# Mutating a nanobody against a Sphaerobacter PRC-barrel protein

The nanobody covered a patch of short strands and loops on a PRC-barrel domain-containing protein from Sphaerobacter. Glycine, proline and aliphatic side chains formed the middle of this surface, with charged residues around the rim.

Target sequence: MSEHRADIHRGVPVVDSDGRGVGIVAGVREDDFLVHRLEACGIYIPKDAVARVESDRVVLSRGVTDIELERWPREMHWPISAGAGGADDFPS

Starting nanobody (VHH): QVQLQESGGGLVQAGGSLRLSCAASGRTFGIRFMGWFRQAPGTEREFVAAISWRDGITYYADSVKGRFTISIDKAKNTVYLQMNSLKPEDTAVYYCAAFARDSAGTLDLYWGQGTQVTVSS

A model of the two together, with the target as the first chain:
């Protein structure tokens, strides 16, 4: 059964259940979508984790802390290999 | 928190070009992502383009691919939108957006006030 999530598009902001920023939709697959989280590797979020799709954002049914605990697949092409010195808003 | 100020909008003929700028001020070292949305009269706001601050990965709406180019200048905390081959359907108020960390460390979505782009035929 398809989820009522018809308008998840690449480039759209993703927020958690509290309205906190998660990342940007980087790709859409049949049952999940890739979110580029900007402070961690990308994560494939299942479409059934979406509470609603608004015109300018995707709203998840989970909080960002719960998202970190989920074992959803991570993107294998992490930013370090692509831009090893260019991602520095370093908190280190 | 972060404040966003757009500039560069105006009236342009179809086929013409404009360059929008969005300068970020305030708590700018927390910026993770910047982008552009637009809203035409009688429509909902729609995504245009975005760029990741850390790795420079760009995202474009299908309707603007090949015509618009997003870029950043980290030293100036500024994002640009180069808009070429403009069409009347590109007429809208263009809004700058940023995901940036607030003072509590929470990643929040911030919006500028918008700049009008009008493309005449």
């Amino acid at each position: 059964m398809s989820e009522h999530r018809a308008d998840i598009h690449r480039g759209v902001p993703v927020v958690d259940s509290d309205g906190r920023g998660v990342g940007i939709v980087a790709g859409v697959r049949e049952d999940d979508f890739l979110v580029h989280r900007l402070e961690a590797c990308g994560i494939y979020i299942p479409k059934d984790a979406v509470a609603r799709v608004e015109s300018d954002r995707v709203v998840l049914s989970r909080g960002v802390t719960d998202i970190e605990l989920e074992r959803w697949p991570r993107e294998m092409h992490w930013p370090i290999s692509a831009g090893a010195g260019g991602a520095d808003d370093f908190p280190s | 928190q972060v404040q966003l100020q757009e500039s560069g909008g105006g009236l342009v003929q179809a086929g013409g070009s404009l360059r929008l700028s969005c300068a970020a001020s305030g708590r700018t070292f927390g910026i993770r992502f910047m982008g552009w949305f637009r809203q035409a009269p009688g429509t909902e706001r729609e995504f245009v383009a975005a760029i990741s601050w850390r790795d420079g990965i760009t995202y474009y709406a299908d309707s603007v691919k090949g015509r618009f180019t997003i870029s950043i200048d980290k030293a100036k905390n500024t994002v640009y939108l180069q808009m070429n081959s403009l069409k009347p359907e590109d007429t809208a108020v263009y809004y700058c957006a940023a995901f940036a960390r607030d003072s509590a460390g929470t990643l929040d979505l911030y919006w500028g006030q918008g700049t009008q782009v009008t493309v005449s035929s």

Nothing here was measured in an experiment; all structures and binding effects were computational predictions. Numbering runs sequentially along each chain rather than following an antibody scheme. Every mutation was in the nanobody, and each mutant was built from and compared with the baseline, the best design up to that point.

## 1. S52I and L107F

Ser52 in CDR2 grazed target Leu38, while Leu107 in CDR3 lay against target Gly21 and shared a backbone hydrogen bond with it. The double mutant was predicted to bind tighter than the starting design and became the baseline.

Ile52 reached target Ile24, and Phe107 kept the hydrogen bond while contacting target Leu38 and Glu39. Extra hydrophobic burial probably helped, though neither mutation was tested alone.

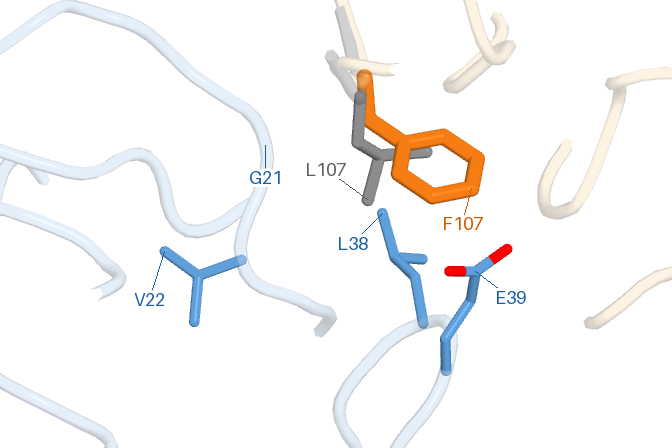
L107F near target Gly21, Leu38 and Glu39, with the old side chain gray, the new one orange and target residues blue. Only one of the repeated predictions is pictured each time, with dashes for its possible hydrogen bonds; the discussion ignores those that don't recur across predictions.

## 2. F33Q, Y59D and T106F

Phe33 in CDR1 touched target Pro13 and Ile24, Tyr59 in CDR2 covered target Arg10, Gly11, Ile24 and Ala26, and Thr106 in CDR3 met target Arg20. The predicted interaction suffered badly, so the baseline stayed.

No reliable binding arrangement emerged. Replacing aromatic rings with polar groups beside target Ile24 was a plausible cause, but T106F could also have contributed.

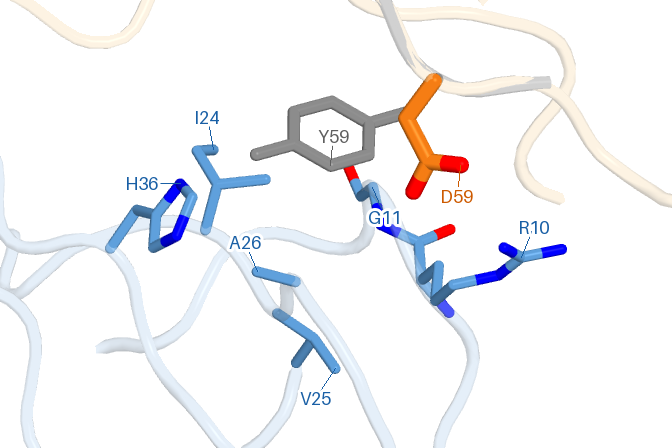
Y59D, with the mutant overlaid on the earlier pose, near target Arg10, Gly11, Ile24 and Ala26.

## 3. Y59H and F99V

Tyr59 was changed along with CDR3's Phe99, which spanned target Pro13, Val15, Gly21, Gly23, Ile24 and Leu38. Against the target, this mutant performed far worse than the baseline in the prediction and was dropped.

The model could not place it with confidence. Glycines leave backbone exposed for a flat ring to lie on, and valine was probably too short to cover it, although histidine's share was unknown.

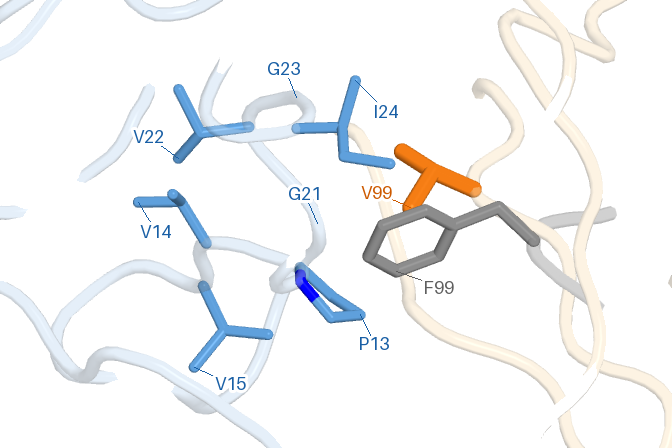
F99V near target Pro13, Val15, Gly21, Gly23 and Ile24.

## 4. I52S, A104S and F107L

Two reversions removed Ile52, beside target Ile24, and Phe107, beside target Leu38 and Glu39. Ala104 in CDR3 had no stable contact. Binding was predicted to be strongly disfavoured, and the baseline stood.

No dependable pose was found. Losing the hydrophobic additions likely mattered, but this was simply the starting design plus A104S, so the serine may have hurt too.

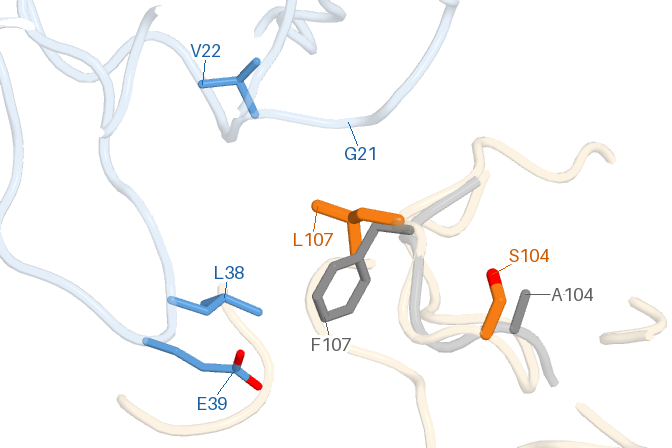
F107L and A104S, shown with target Gly21, Val22, Leu38 and Glu39.

## 5. D108Y

Asp108 in CDR3 had initially formed a salt bridge with target Arg20, but had no steady partner in the baseline. Engineered into that design, D108Y greatly tightened predicted binding and was carried forward.

Tyr108 rested against target Gly19 and Arg20, and the nanobody's Arg32 gained a hydrogen bond to the backbone of target Leu38. A ring lying along glycine and arginine apparently offered more than an unpaired carboxylate.

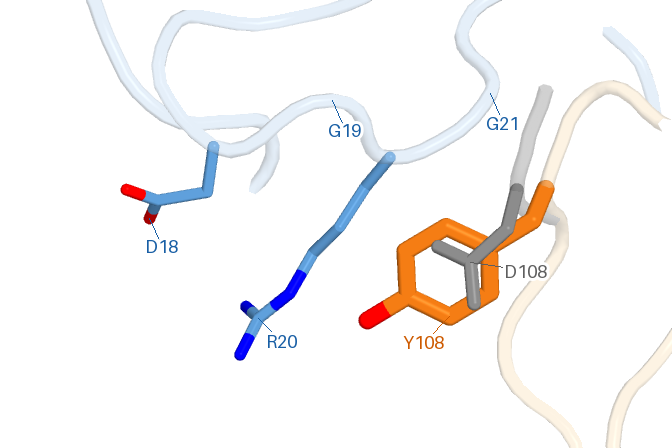
D108Y beside target Asp18, Gly19, Arg20 and Gly21.

## 6. A50Y

Ala50 in CDR2 only brushed target Gly11. Compared with the baseline, the mutant was expected to bind much more weakly, and it was set aside.

Tyr50 reached target Ile24, but the nanobody moved. Its Trp111 gained a hydrogen bond to target Asp56, while Arg32 lost its own, and Phe37 and Glu44 left target Asp56 and Ser55 respectively. The ring may have been too bulky for its surroundings in this baseline.

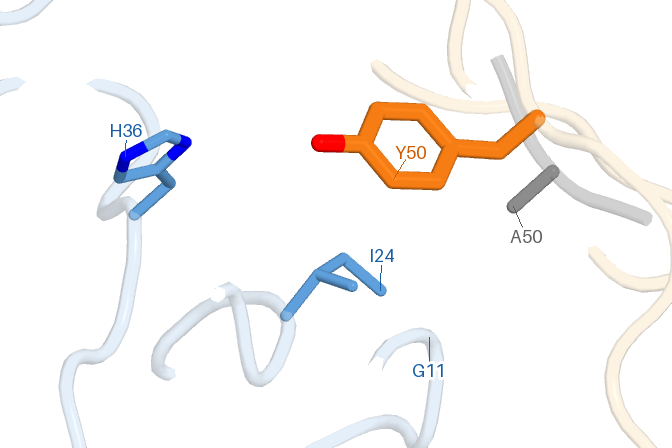
A50Y near target Gly11, Ile24 and His36.

## 7. F29S, F99D and Y108D

Phe29 in CDR1 made no lasting contact, Phe99 covered the hydrophobic centre, and Tyr108 lay on target Gly19 and Arg20. The modelled interaction suffered severely, and none of these mutations was kept.

The complex had no convincing pose. Y108D undid an established gain, and burying aspartate among nonpolar residues at 99 would probably be costly as well.

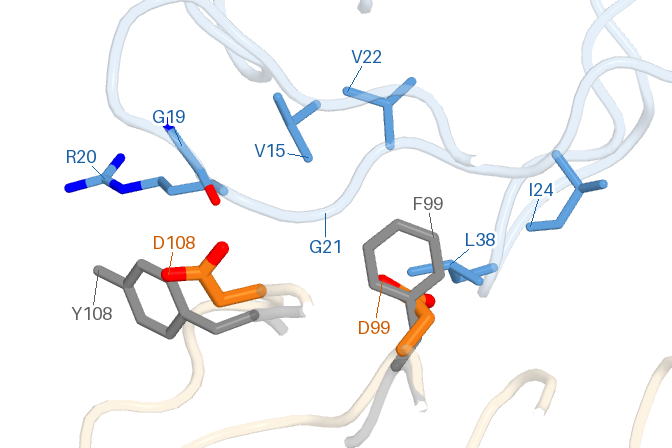
F99D and Y108D, with the mutant overlaid on the earlier pose, near target Val15, Gly19, Arg20, Ile24 and Leu38.

## 8. D55G

Asp55 in CDR2 had no consistent target partner. The mutant performed about on par with the baseline in the prediction and was not adopted.

Gly55 made no steady contact either, suggesting that this side chain contributed little.

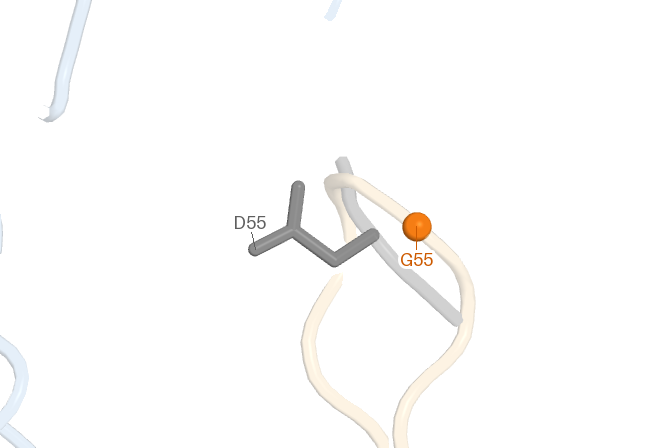
D55G, with the old binder overlaid on the new pose and no target residue close enough to draw.

## 9. I57V, T58S and Y108K

In CDR2, Ile57 skimmed target His36 and Thr58 had no stable contact, while Tyr108 covered target Gly19 and Arg20. With these mutations, the computed interaction was heavily disfavoured, leaving the baseline in place.

Val57 met target Ala82, but Lys108 only grazed target Gly19 and Gly21, and Arg32's hydrogen bond disappeared. Trading a ring for a positive charge near target Arg20 was the likeliest problem, though it was not isolated.

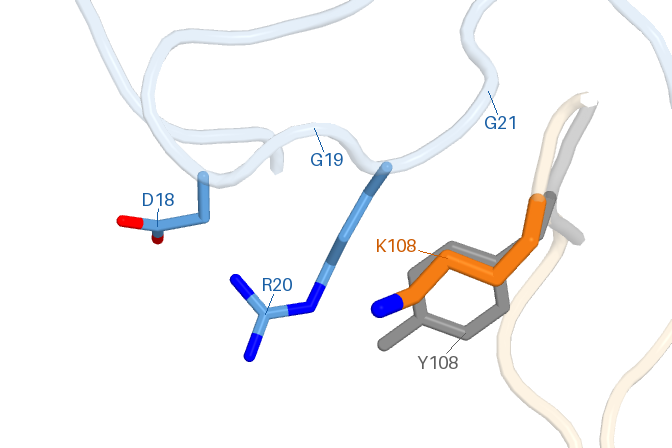
Y108K beside target Asp18, Gly19, Arg20 and Gly21.

## 10. F33L

Phe33 sat against target Ile24. Introduced into the baseline, F33L loosened predicted binding and was not retained.

Leu33 touched both target Ile24 and Leu38, but Arg32 lost its hydrogen bond, Phe47 left target Val12, and Ile52 left target Ile24. Leucine suited the nonpolar site chemically, yet seemed to support these neighbours less well.

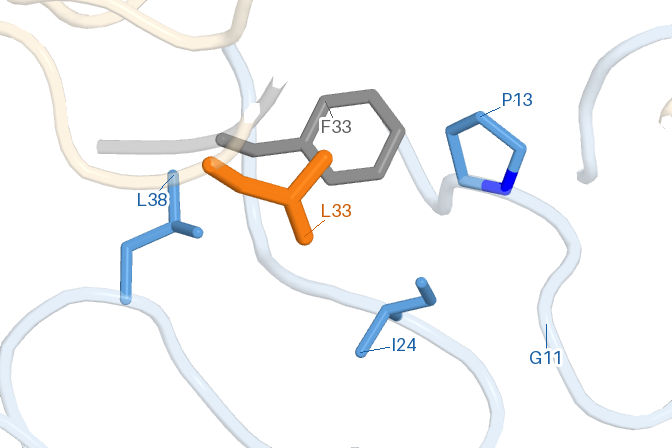
F33L near target Gly11, Pro13, Ile24 and Leu38.

## 11. F33L and Y59K

Phe33 and Tyr59 both contacted target Ile24, with the tyrosine also reaching target Arg10, Gly11 and Ala26. This mutant was predicted to bind far more weakly than the baseline and was discarded.

Unlike F33L alone, it yielded no trustworthy pose. That implicated Y59K, perhaps through lost ring contacts and repulsion from target Arg10.

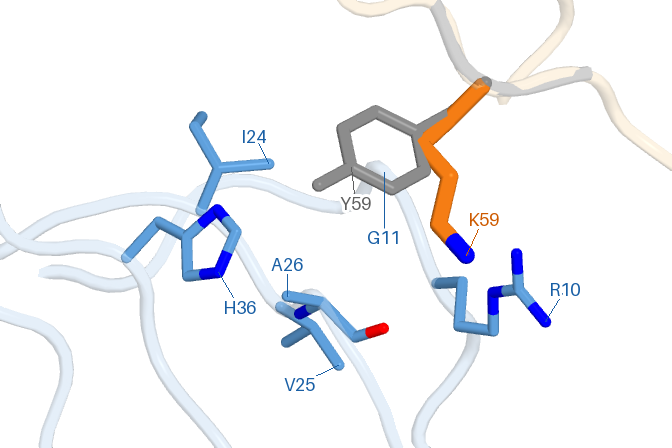
Y59K, with the mutant overlaid on the earlier pose, near target Arg10, Gly11, Ile24 and Ala26.

## 12. R32Q, I52F and R101Q

Arg32 in CDR1 leaned on target Leu38 and hydrogen-bonded to its backbone, Ile52 touched target Ile24, and Arg101 in CDR3 formed a salt bridge with target Glu39. The predicted interaction deteriorated sharply, so the baseline was kept.

The nanobody's placement became uncertain. Glutamine cannot form a salt bridge, and phenylalanine may have crowded position 52, but the effects could not be separated.

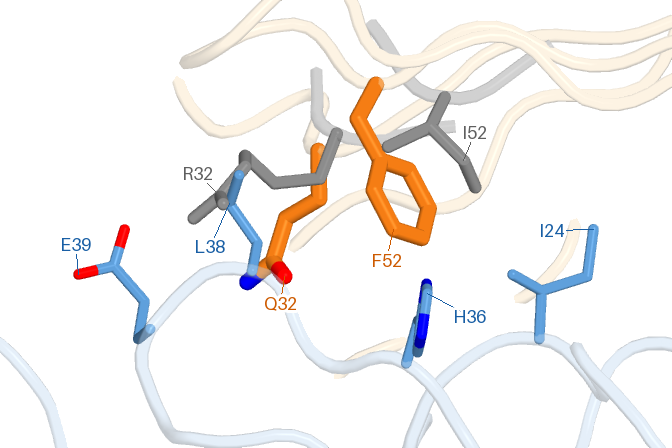
R32Q and I52F near target Ile24, His36, Leu38 and Glu39.

## 13. F33L and A104G

Phe33 contacted target Ile24, whereas Ala104 had no steady partner. The mutant fared far worse than the baseline in the model and was dropped.

Leu33 reached target Ile24 and Leu38, but the nanobody shifted, taking Ile52 and Phe99 off target Ile24 and Tyr108 off target Arg20. The drop exceeded that for F33L alone, possibly because Gly104, itself without contacts, made CDR3 more flexible.

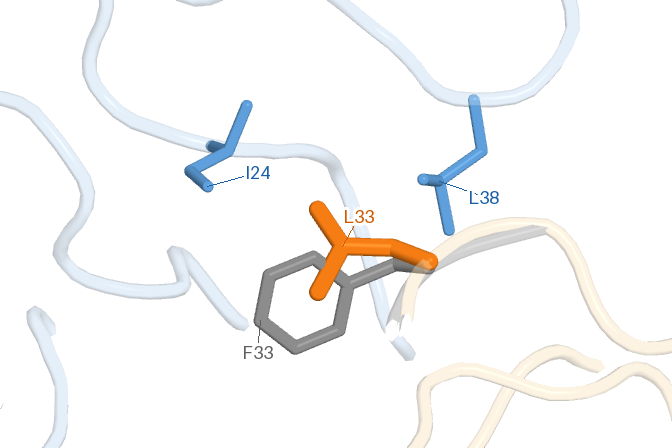
F33L near target Ile24 and Leu38, with the old binder overlaid on the new pose.

## 14. Y59K and A104G

Tyr59 covered the patch from target Arg10 to Ala26, and Ala104 made no regular contact. Interaction was predicted to be strongly disfavoured, and the baseline remained.

No credible pose resulted. Both mutations had already appeared in pairs that fared worse than F33L alone, so either could have been responsible.

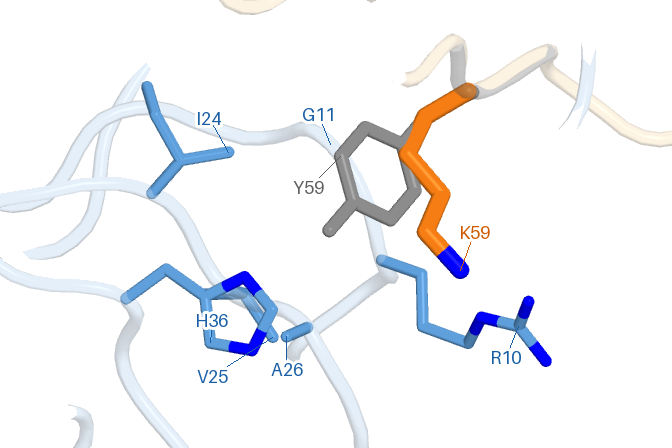
Y59K, with the mutant overlaid on the earlier pose, beside target Arg10, Gly11, Ile24 and His36.

## 15. A50Y and D55G

Ala50 lightly touched target Gly11, and Asp55 had no stable partner. Together, the mutations greatly loosened modelled binding and were rejected.

Tyr50 again met target Ile24 and displaced the nanobody, separating Arg32 from target Leu38 and Phe37 from target Asp56. Gly55 made no steady contact and apparently did nothing to accommodate the ring.

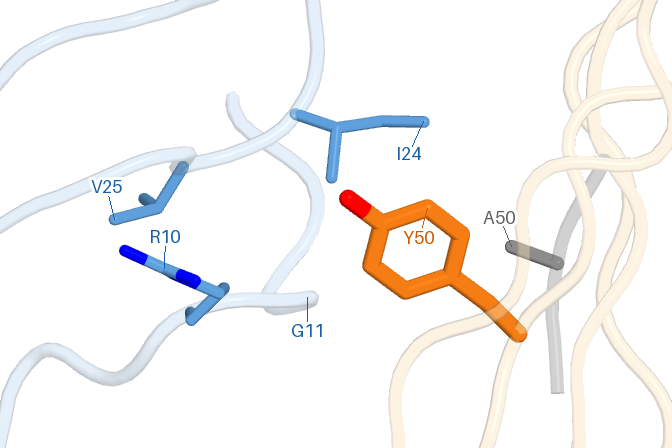
A50Y near target Arg10, Gly11, Ile24 and Val25.

## 16. G30S, F33L and A50Y

Gly30 in CDR1 had no steady contact, Phe33 touched target Ile24, and Ala50 brushed target Gly11. The triple mutant was predicted to bind tighter than the baseline and replaced it.

In a shifted pose, Leu33 contacted target Ile24 and Leu38, and Tyr50 also met target Ile24. The nanobody's Tyr60 gained a backbone hydrogen bond with target Arg10 and Leu109 reached target Val15, while contacts with target Ser55 were lost.

F33L and A50Y had each been unfavourable alone, so the smaller leucine plausibly made room for the tyrosine. Ser30 had no stable contact, but an indirect role could not be excluded.

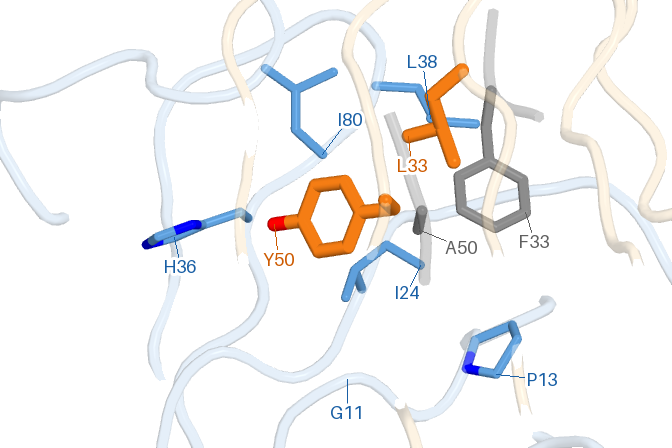
F33L and A50Y near target Gly11, Pro13, Ile24, His36 and Leu38.

## 17. Y59K

In the new baseline, Tyr59 no longer had a steady target contact. The predicted interaction suffered with Y59K, which was not kept.

Lys59 had no stable partner either, but the nanobody moved and both Phe47 and Tyr60 lost target Arg10. The cost appeared indirect, and the contacts did not explain the movement.

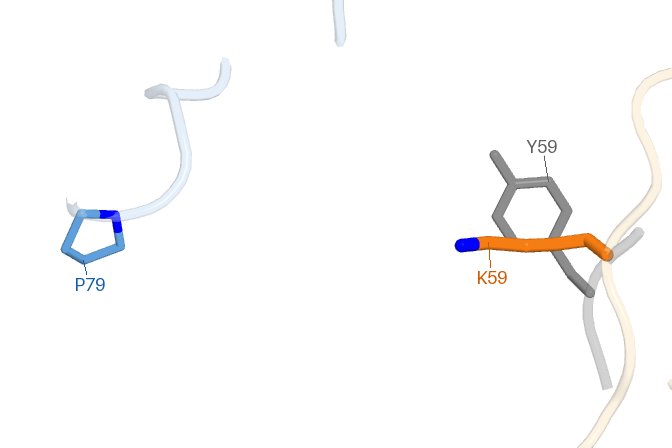
Y59K shown with target Pro79.

## 18. F99Y

Phe99 lay across target Pro13, Gly21, Gly23, Ile24 and Leu38. The mutant was computed to perform far worse than the baseline and was discarded.

Tyr99 kept those contacts and added hydrogen bonds to the backbone of target Val14 and Gly23, while Phe47 lost target Arg10. Burying the hydroxyl may have cost more than the bonds repaid, though the contacts alone did not explain so large a drop.

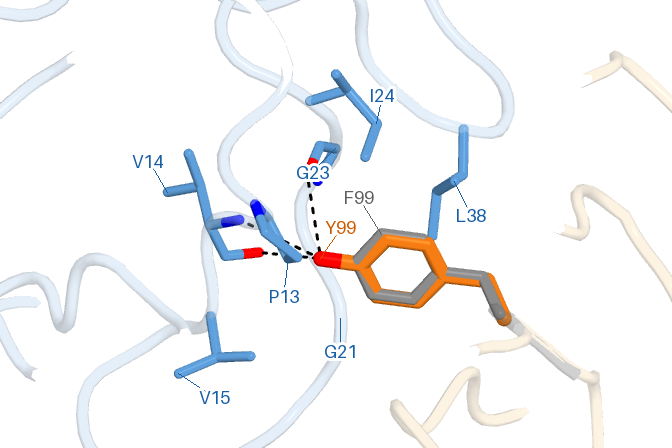
F99Y near target Pro13, Val14, Gly21, Gly23, Ile24 and Leu38.

## What the predictions favoured

Mutant 16 was the best overall, carrying G30S, F33L, A50Y, S52I, L107F and D108Y. Its interface was confidently modelled, and its predicted binding was far better than at the start.

Final sequence: QVQLQESGGGLVQAGGSLRLSCAASGRTFSIRLMGWFRQAPGTEREFVAYIIWRDGITYYADSVKGRFTISIDKAKNTVYLQMNSLKPEDTAVYYCAAFARDSAGTFYLYWGQGTQVTVSS

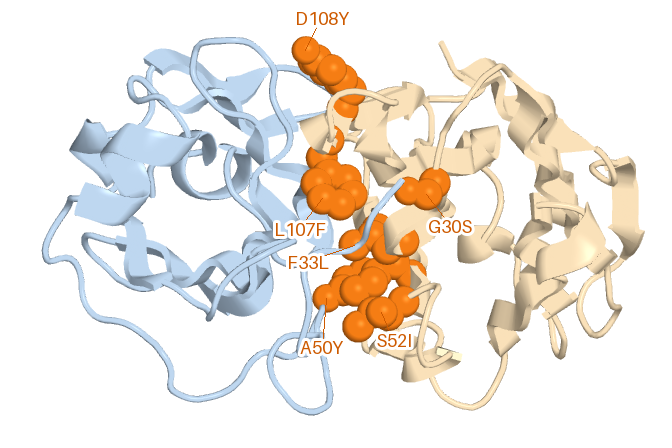
The final complex, with the target pale blue, the binder pale orange and side chains that differ from the start as orange spheres.

The predictions favoured hydrophobic cover over the target's centre. That meant phenylalanine at nanobody position 99, and Leu33 combined with Tyr50 against target Ile24, a pairing tested only alongside Ser30. Tyr108, on target Gly19 and Arg20, gave the clearest individual gain. Phe107, introduced with Ile52, covered target Leu38 and Glu39.

Around the rim, the best model paired nanobody Arg101 with target Glu39, Arg54 with target Asp88, and Asp62 with target Arg10, while Arg32 hydrogen-bonded to the backbone of target Leu38. None of these side chains was tested individually.

The predictions argued against smaller or more polar residues at 99, charged residues at 108, lysine at 59, and introducing either Leu33 or Tyr50 without the other.